# Side-chain edits to a minibinder against Cas2

The target was the bacterial CRISPR-associated endoribonuclease Cas2: MLYVVAYDVCSPRRLSRIHKFLKDFGVPVQYSVFECDLDLEQINKMIAGIKDILDLEEDSLIVYPVCRECRPKISIAGQGYIWIDKEFWVY

The starting design was a 93-residue minibinder: GAFEVESFDGDAMRVRARYFDVAMTAEPARTKRGRDVLRVTSRVTPRPGARPLPGPTEFQRNFPGVDLSDPAAARAAFERRARFLVKVLDRLQ

The two are predicted to dock like this:
């Protein structure tokens, strides 16, 4: 499944860390935007790793599918669709 | 993504982008760790002819150290929020 991963990270250190981390999962396509072609295991691993890097109270993350036909993978990522976490602001 | 600010009223901002309207409101909040933040809630509406969003249409974000008593800082927080959302959501079209 192809995912777009976008982030807005307040700390230069965390910004460098998330960028380096995401290079293991996909390719940068814009400033702070990655495209990642991932299966279920990989998306879960990626989200877990991002949660370890982000400050849950300051930073912003949005993960969404490119293909609407891939709804089952979306529901695994949170409340229905790409809903990363109730404890930090998904955008 | 480019957008135009349609209104700013201290604790609310509306912006219009190519494919979306974004209505934002803000309220003071305190995080679990006791951090004072401005919590911005954004509601995104596709404009006529745009594809619907494939997921949530409402988003929240905290801005630490921003206070509504400083309107310039509040405006900057809204604009940062809009810039991020428009950049990301435009890719869905």
């Amino acid at each position: 499944m192809l995912y777009v991963v976008a982030y807005d990270v307040c700390s230069p250190r965390r910004l460098s860390r998330i960028h380096k981390f995401l290079k293991d999962f996909g390719v940068p396509v814009q400033y702070s935007v990655f495209e990642c072609d991932l299966d279920l295991e990989q998306i879960n691993k990626m989200i877990a790793g991002i949660k370890d890097i982000l400050d849950l109270e300051e930073d912003s993350l949005i993960v969404y599918p490119v293909c609407r036909e891939c709804r089952p993978k979306i529901s695994i990522a949170g409340q229905g669709y790409i809903w990363i976490d109730k404890e930090f602001w998904v955008y | 993504g480019a957008f135009e600010v349609e209104s700013f009223d201290g604790d609310a901002m509306r912006v219009r982008a190519r494919y979306f309207d974004v209505a934002m409101t803000a309220e003071p909040a305190r995080t679990k760790r006791g951090r004072d933040v401005l919590r911005v809630t954004s509601r995104v509406t596709p404009r006529p002819g745009a594809r619907p969003l494939p997921g949530p249409t409402e988003f929240q974000r905290n801005f630490p150290g921003v206070d509504l008593s400083d309107p310039a800082a509040a405006r900057a927080a809204f604009e940062r929020r809009a810039r991020f959302l428009v950049k990301v959501l435009d890719r869905l079209q």

The site lay mainly on the strands of Cas2, where Val4, Ala6, Val33, Ile62 and Tyr64 offered a largely nonpolar surface, accompanied by the acidic Asp8, Glu57 and Glu58. The binder met it with a helix and with several strand and loop residues. All structures and effects on binding described here were computed by a structure prediction model, and none was measured in the laboratory.

Each variant was made from the working design, meaning the best one found up to that point.

## T31E + F59Y + Q60E + R61K

In the starting binder, Thr31 hydrogen-bonded to target Glu57, Phe59 lay against Ile62 and Tyr91, Gln60 touched Trp89, and Arg61 formed a salt bridge with Asp8. Predicted affinity fell. The binder shifted, Tyr59 and Glu60 made no lasting contact, and Lys61 bonded to target Ser60 and the Glu58 backbone instead of Asp8. The new Glu31 sat near Glu57, which probably added repulsion.

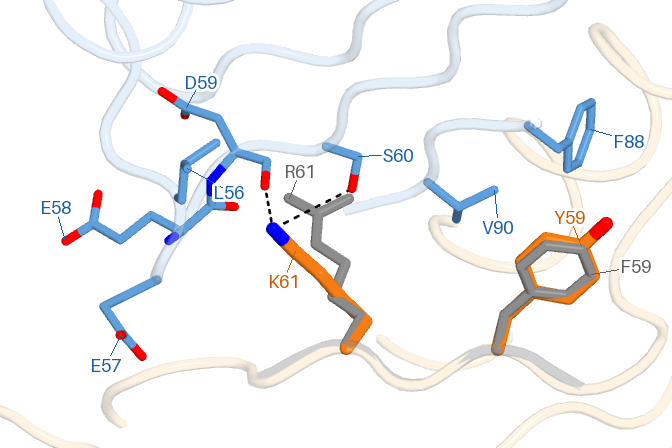
R61K and F59Y near target Glu58, Ser60 and Phe88, with the old binder overlaid on the new pose; old side chains are gray, new ones orange and target residues blue. Only one of the repeated predictions is pictured each time, with dashes for its possible hydrogen bonds; only those that persist from model to model count as bonds in the text.

## P54S + R91V

Binder Pro54, in a loop, had no stable contact, while Arg91 on the helix touched target Val29, bonded to Gln30 and paired with Glu35. This variant was a better predicted binder and became the working design. Ser54 hydrogen-bonded to the backbone of target Pro65, its loop neighbours settled against Tyr64, and Val91 rested on Val4. Together these gains apparently outweighed several lost polar contacts.

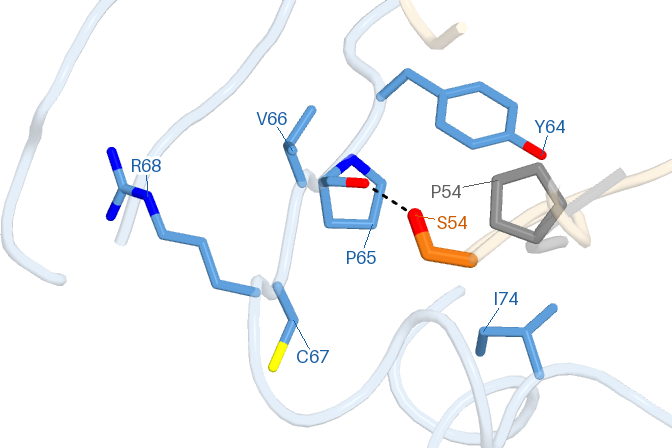
P54S beside target Tyr64, Pro65 and Arg68.

## K32R + P56M + P64K + F84Y

Binder Pro56 held target Tyr64, Pro64 touched Glu58, and Phe84 covered Ala6, Tyr7, Asp8 and Ile62; Lys32 had no regular partner. The predicted effect was strongly negative. The binder could not be placed reliably, so no contacts were available to explain the loss.

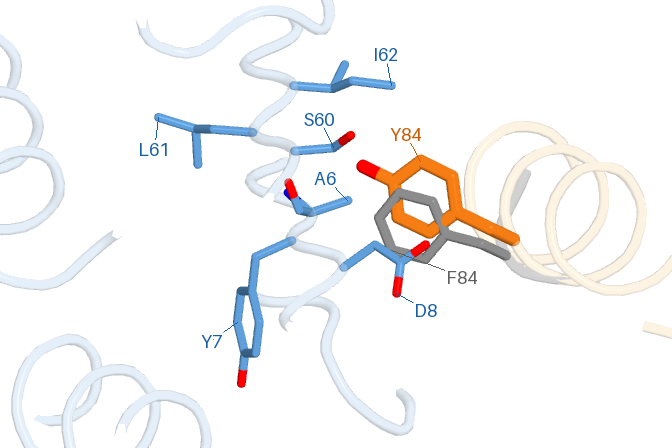
F84Y among target Ala6, Tyr7, Asp8 and Ile62.

## R33E + G55A + F59L + L92F

Binder Arg33 touched target Glu57, and Gly55, Phe59 and Leu92 all met Tyr64, with Phe59 also reaching Ile62 and Leu92 reaching Val4. Predicted affinity fell sharply, and no dependable binding arrangement emerged. Repulsion from Glu57 or disrupted packing around Tyr64 may have contributed.

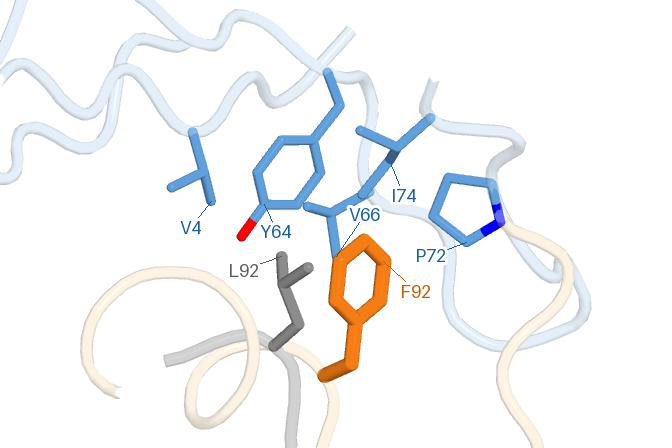
L92F near target Val4, Tyr64 and Val66.

## E6L + V40I

Neither Glu6 nor Val40, both on binder strands, consistently touched Cas2. Predicted affinity was essentially unchanged, and the edits were not kept. The new residues also stayed out of contact, although the binder moved, gaining packing on target Ile62 and losing its bond to Pro65.

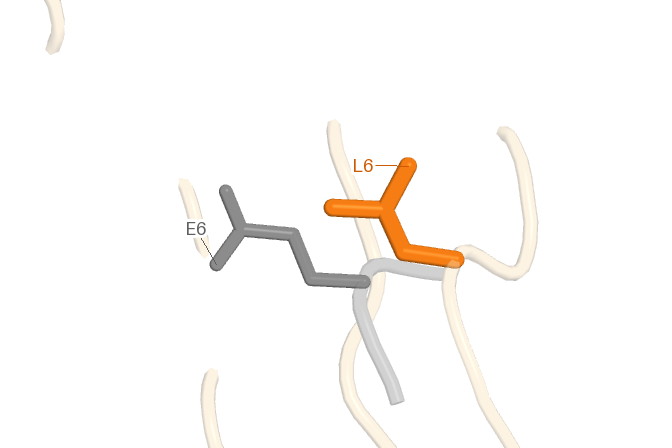
E6L, with no target residue near enough to draw.

## F84I + V91D

On the binder helix, Phe84 covered the patch around target Ala6, and Val91 touched Val4. The pair was expected to hurt greatly, and the binder's placement became uncertain. Removing an aromatic ring and putting a carboxylate beside a nonpolar residue were both plausible costs.

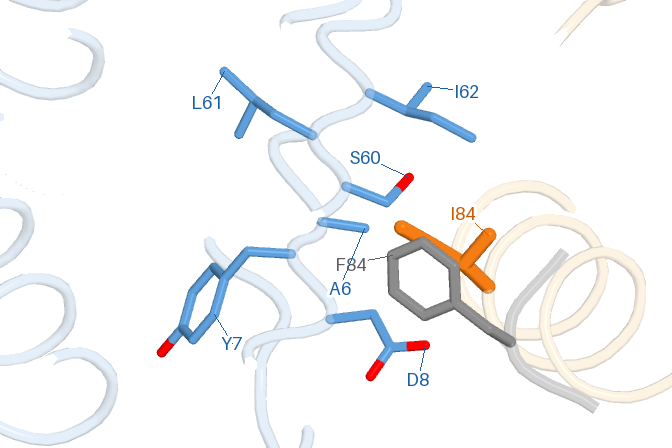
F84I facing target Ala6, Asp8 and Ile62.

## L53N + V88L

Binder Leu53 leaned on target Tyr64, and Val88 on Ala6. The result was a poorer predicted binder. Asn53 hydrogen-bonded to Tyr64 and Leu88 also reached Ile62, but binder Ser54 and Pro56 lost their hydrogen bonds, as did Thr31. The extra helix packing may not have compensated for a looser loop.

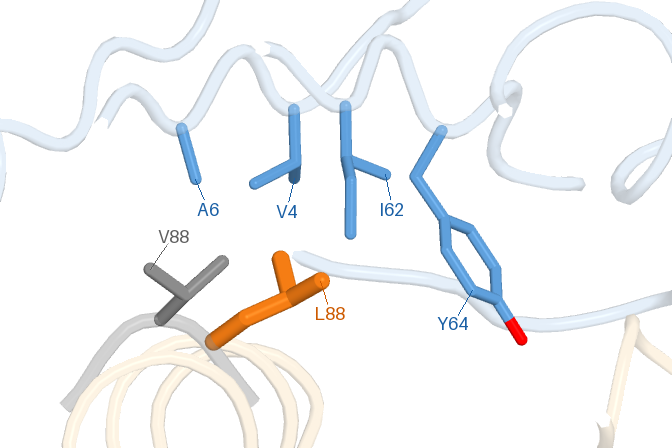
V88L near target Ala6, Ile62 and Tyr64.

## E27R + K32E + R81Q + V86I

Of these four binder residues, only Arg81 had a persistent contact, a hydrogen bond to target Ser60. Predicted affinity rose, and all four edits were carried forward. None of the new side chains engaged Cas2 steadily, so their own contacts did not explain the gain. It may have been indirect: binder Arg35 regained its salt bridge with Glu58, Phe84 reached Ser60, and Val88 met Ile62.

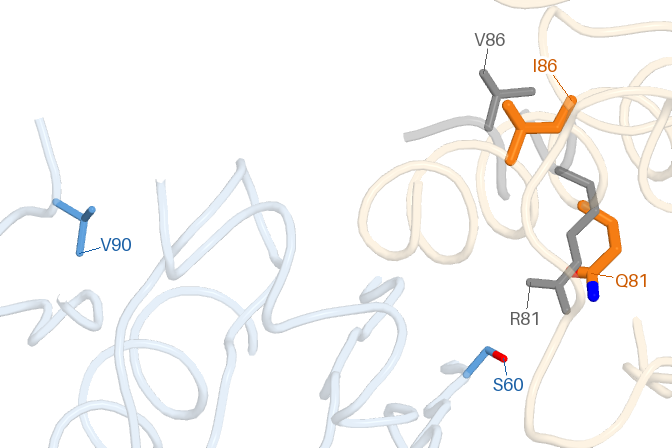
R81Q and V86I with target Ser60 and Val90.

## F84Y + V91R

Binder Phe84 now spanned target Ala6, Tyr7, Asp8, Ser60 and Ile62, whereas Val91 only grazed the area around Val4. The predicted effect was negative. Yet Tyr84 kept the packing and added hydrogen bonds to Ala6 and Ser60, and Arg91 recovered target Gln30 and Glu35. The cost of stripping water from these polar groups may have exceeded the value of their bonds.

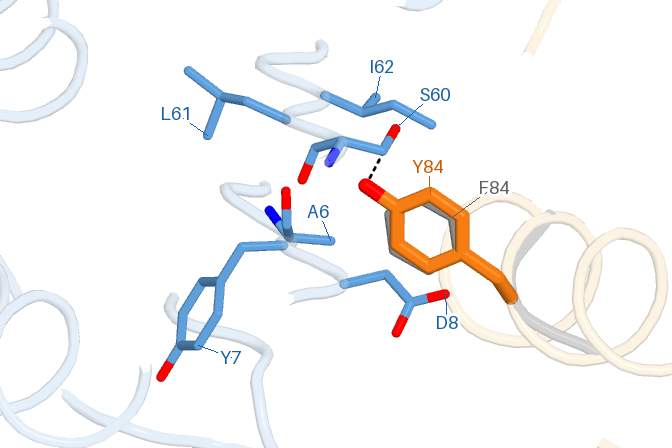
F84Y by target Ala6 and Ser60, with the old binder overlaid on the new pose.

## R35I + V91T

Binder Arg35 formed salt bridges with target Glu57 and Glu58, while Val91 lay lightly against Cas2. Predicted affinity fell with this pair. Thr91 touched target Val4, but Ile35 scarcely reached Glu57, making the lost charge pairing the likelier cause.

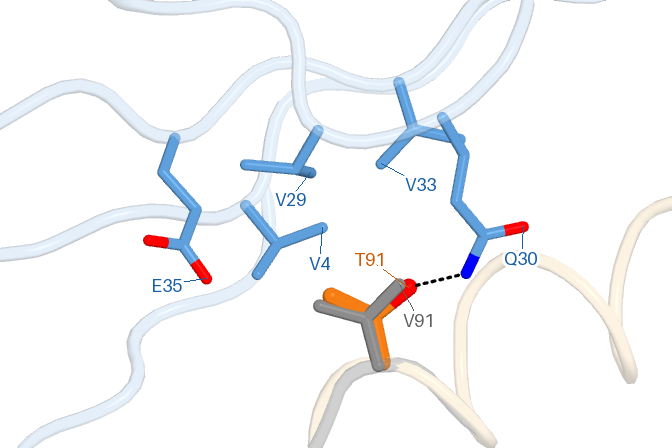
V91T near target Val4 and Val33, with the old binder overlaid on the new pose.

## R51H + R80H + L89Y + Q93E

Binder Arg51 sat near the like-charged target Arg71, Arg80 paired with Asp8, and Leu89 touched Tyr64; Gln93 had no fixed partner. This was a far poorer predicted binder. In the shifted complex, His80 offered Asp8 a hydrogen bond in place of the salt bridge, and Tyr89 left Tyr64. Those losses probably exceeded any relief of repulsion at position 51.

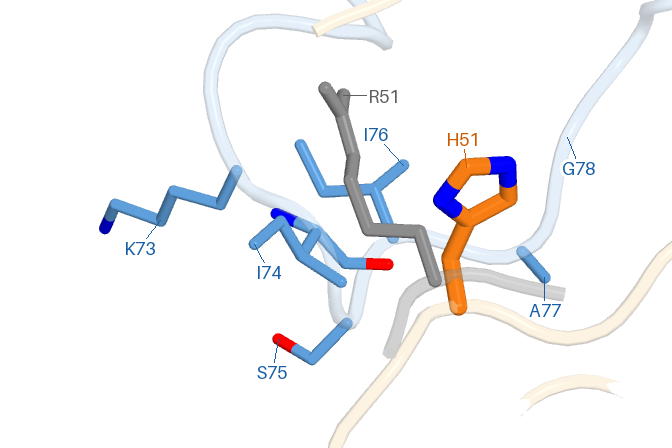
R51H near target Lys73 and Ile74, with the old binder overlaid on the new pose.

## P56I + F59L + R80H + F84N

Binder Pro56 and Phe59 both lay against target Tyr64, Arg80 paired with Asp8, and Phe84 covered the Ala6 patch. The edits were expected to hurt severely. No trustworthy complex was obtained, perhaps because several anchoring contacts were altered at once.

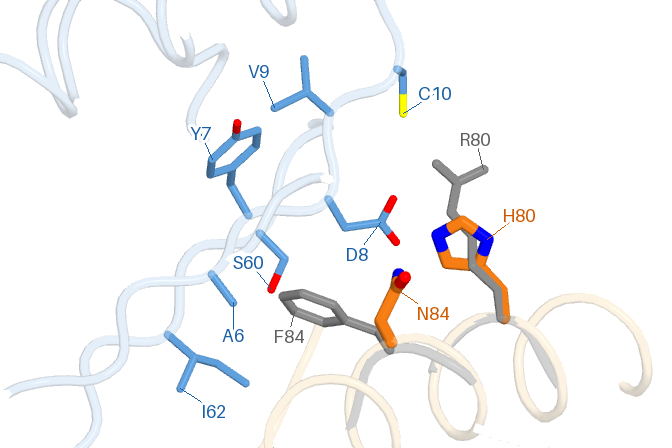
F84N and R80H near target Ala6 and Asp8, with the variant overlaid on the earlier design's pose.

## F84L + Q93L

Binder Phe84 lay across the target strands, while the terminal Gln93 made no lasting contact. Predicted affinity fell steeply. Leu93 remained unengaged, Leu84 kept most of the ring's partners but lost Asp8, and the binder shifted. This suggested that a nonpolar side chain at position 84 also needed the breadth of a ring.

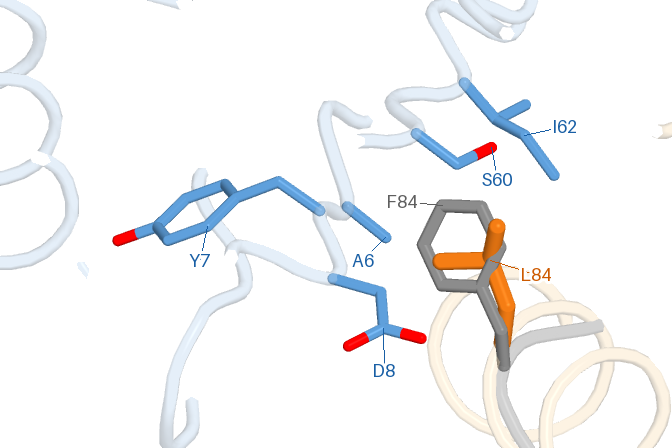
F84L by target Ala6, Asp8 and Ile62, with the old binder overlaid on the new pose.

## R51M + F84K

Binder Arg51 lay close to target Arg71, and Phe84 occupied the patch around Ala6 and Ile62. The predicted effect was large and negative. Met51 found no partner, and in the displaced binder Lys84 bonded to target Ser60 but lost Tyr7 and Asp8. A flexible, charged chain was probably a poor substitute for the flat ring.

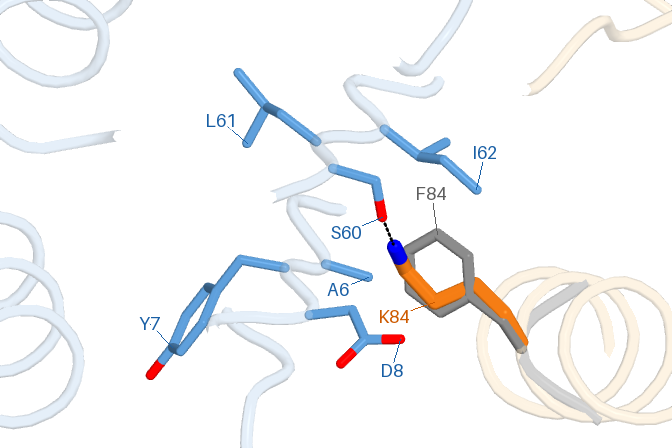
F84K by target Ala6, Ser60 and Ile62, with the old binder overlaid on the new pose.

## L53Q + V88L + V91F + L92Q

Binder Val88 touched target Ala6 and Ile62, and Leu92 touched Tyr64 and Val66; Leu53 and Val91 made only glancing contact. A much poorer predicted binder resulted. Leu88 moved from Ala6 to Tyr64, Phe91 met target Val4, Val29 and Gln30, and Gln92 bonded to Tyr64, while Gln53 disengaged and Gly55 lost its backbone bond. The bulkier helix residues may have pushed the binder out of position.

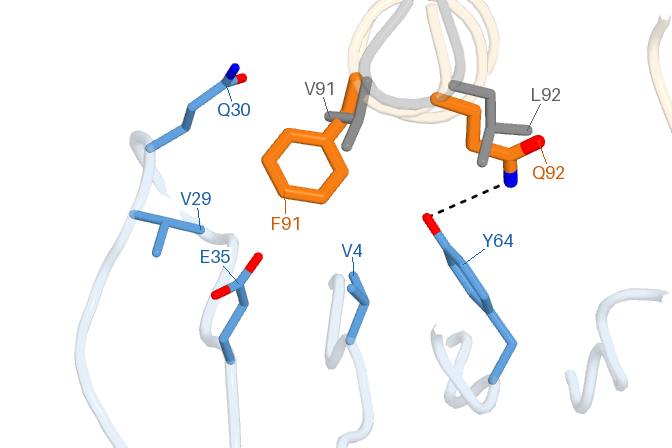
V91F and L92Q near target Val4, Gln30 and Tyr64, with the old binder overlaid on the new pose.

## F3V + V88A

Binder Phe3 had no stable contact, and Val88 rested on target Ala6 and Ile62. Predicted affinity rose, and both edits were kept. Val3 stayed out of contact, Ala88 only brushed Cas2, and binder Ser54 gained packing on target Arg68. A smaller residue at position 88 may have let the helix sit more comfortably, although neither edit was tried alone.

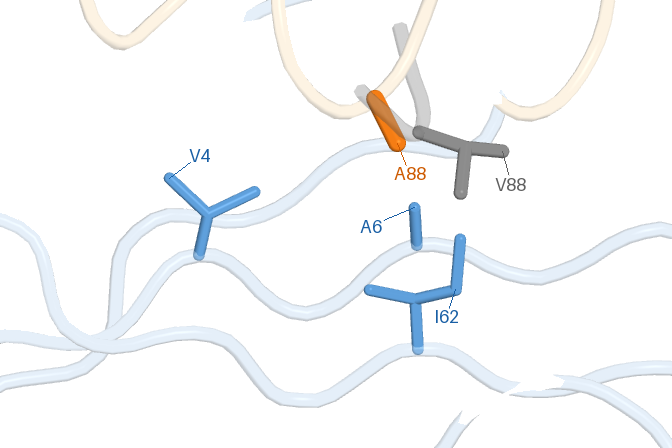
V88A opposite target Val4, Ala6 and Ile62.

## The resulting design

The best design carried F3V + E27R + K32E + P54S + R81Q + V86I + V88A + R91V. It was a far better predicted binder than the start, with a confidently modelled interface.

Its sequence was: GAVEVESFDGDAMRVRARYFDVAMTARPARTERGRDVLRVTSRVTPRPGARPLSGPTEFQRNFPGVDLSDPAAARAAFERQARFLIKALDVLQ

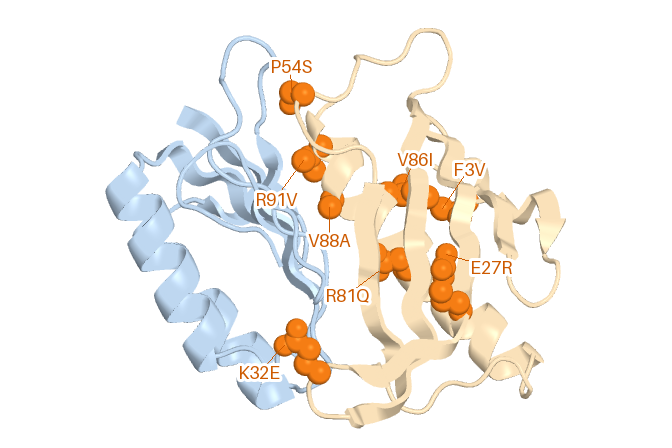
The final complex, with Cas2 pale blue, the binder pale orange and side chains that differ from the start as orange spheres.

## What the predictions favoured against Cas2

The predictions favoured phenylalanine at binder position 84, spread over target Ala6, Tyr7, Asp8, Ser60 and Ile62. Every variant that replaced it fared worse, though each also carried other edits. A second centre was target Tyr64, surrounded by the binder's nonpolar Leu53, Pro56, Phe59, Leu89 and Leu92 and held by backbone hydrogen bonds from Gly55 and Pro56. Beside it, a small polar serine at position 54 bonded to the backbone of target Pro65.

The acidic residues of Cas2 were best served by binder arginines, with Arg35 pairing with Glu57 and Glu58, and Arg61 and Arg80 with Asp8. Small nonpolar residues were preferred at helix positions 88 and 91, where the best design had alanine and valine. Because edits came in groups, these preferences remained inferences, but the predictions argued against adding bulk at those two positions, placing charge at 84 or 91, removing the paired arginines, or trading packing around Tyr64 for side-chain hydrogen bonds.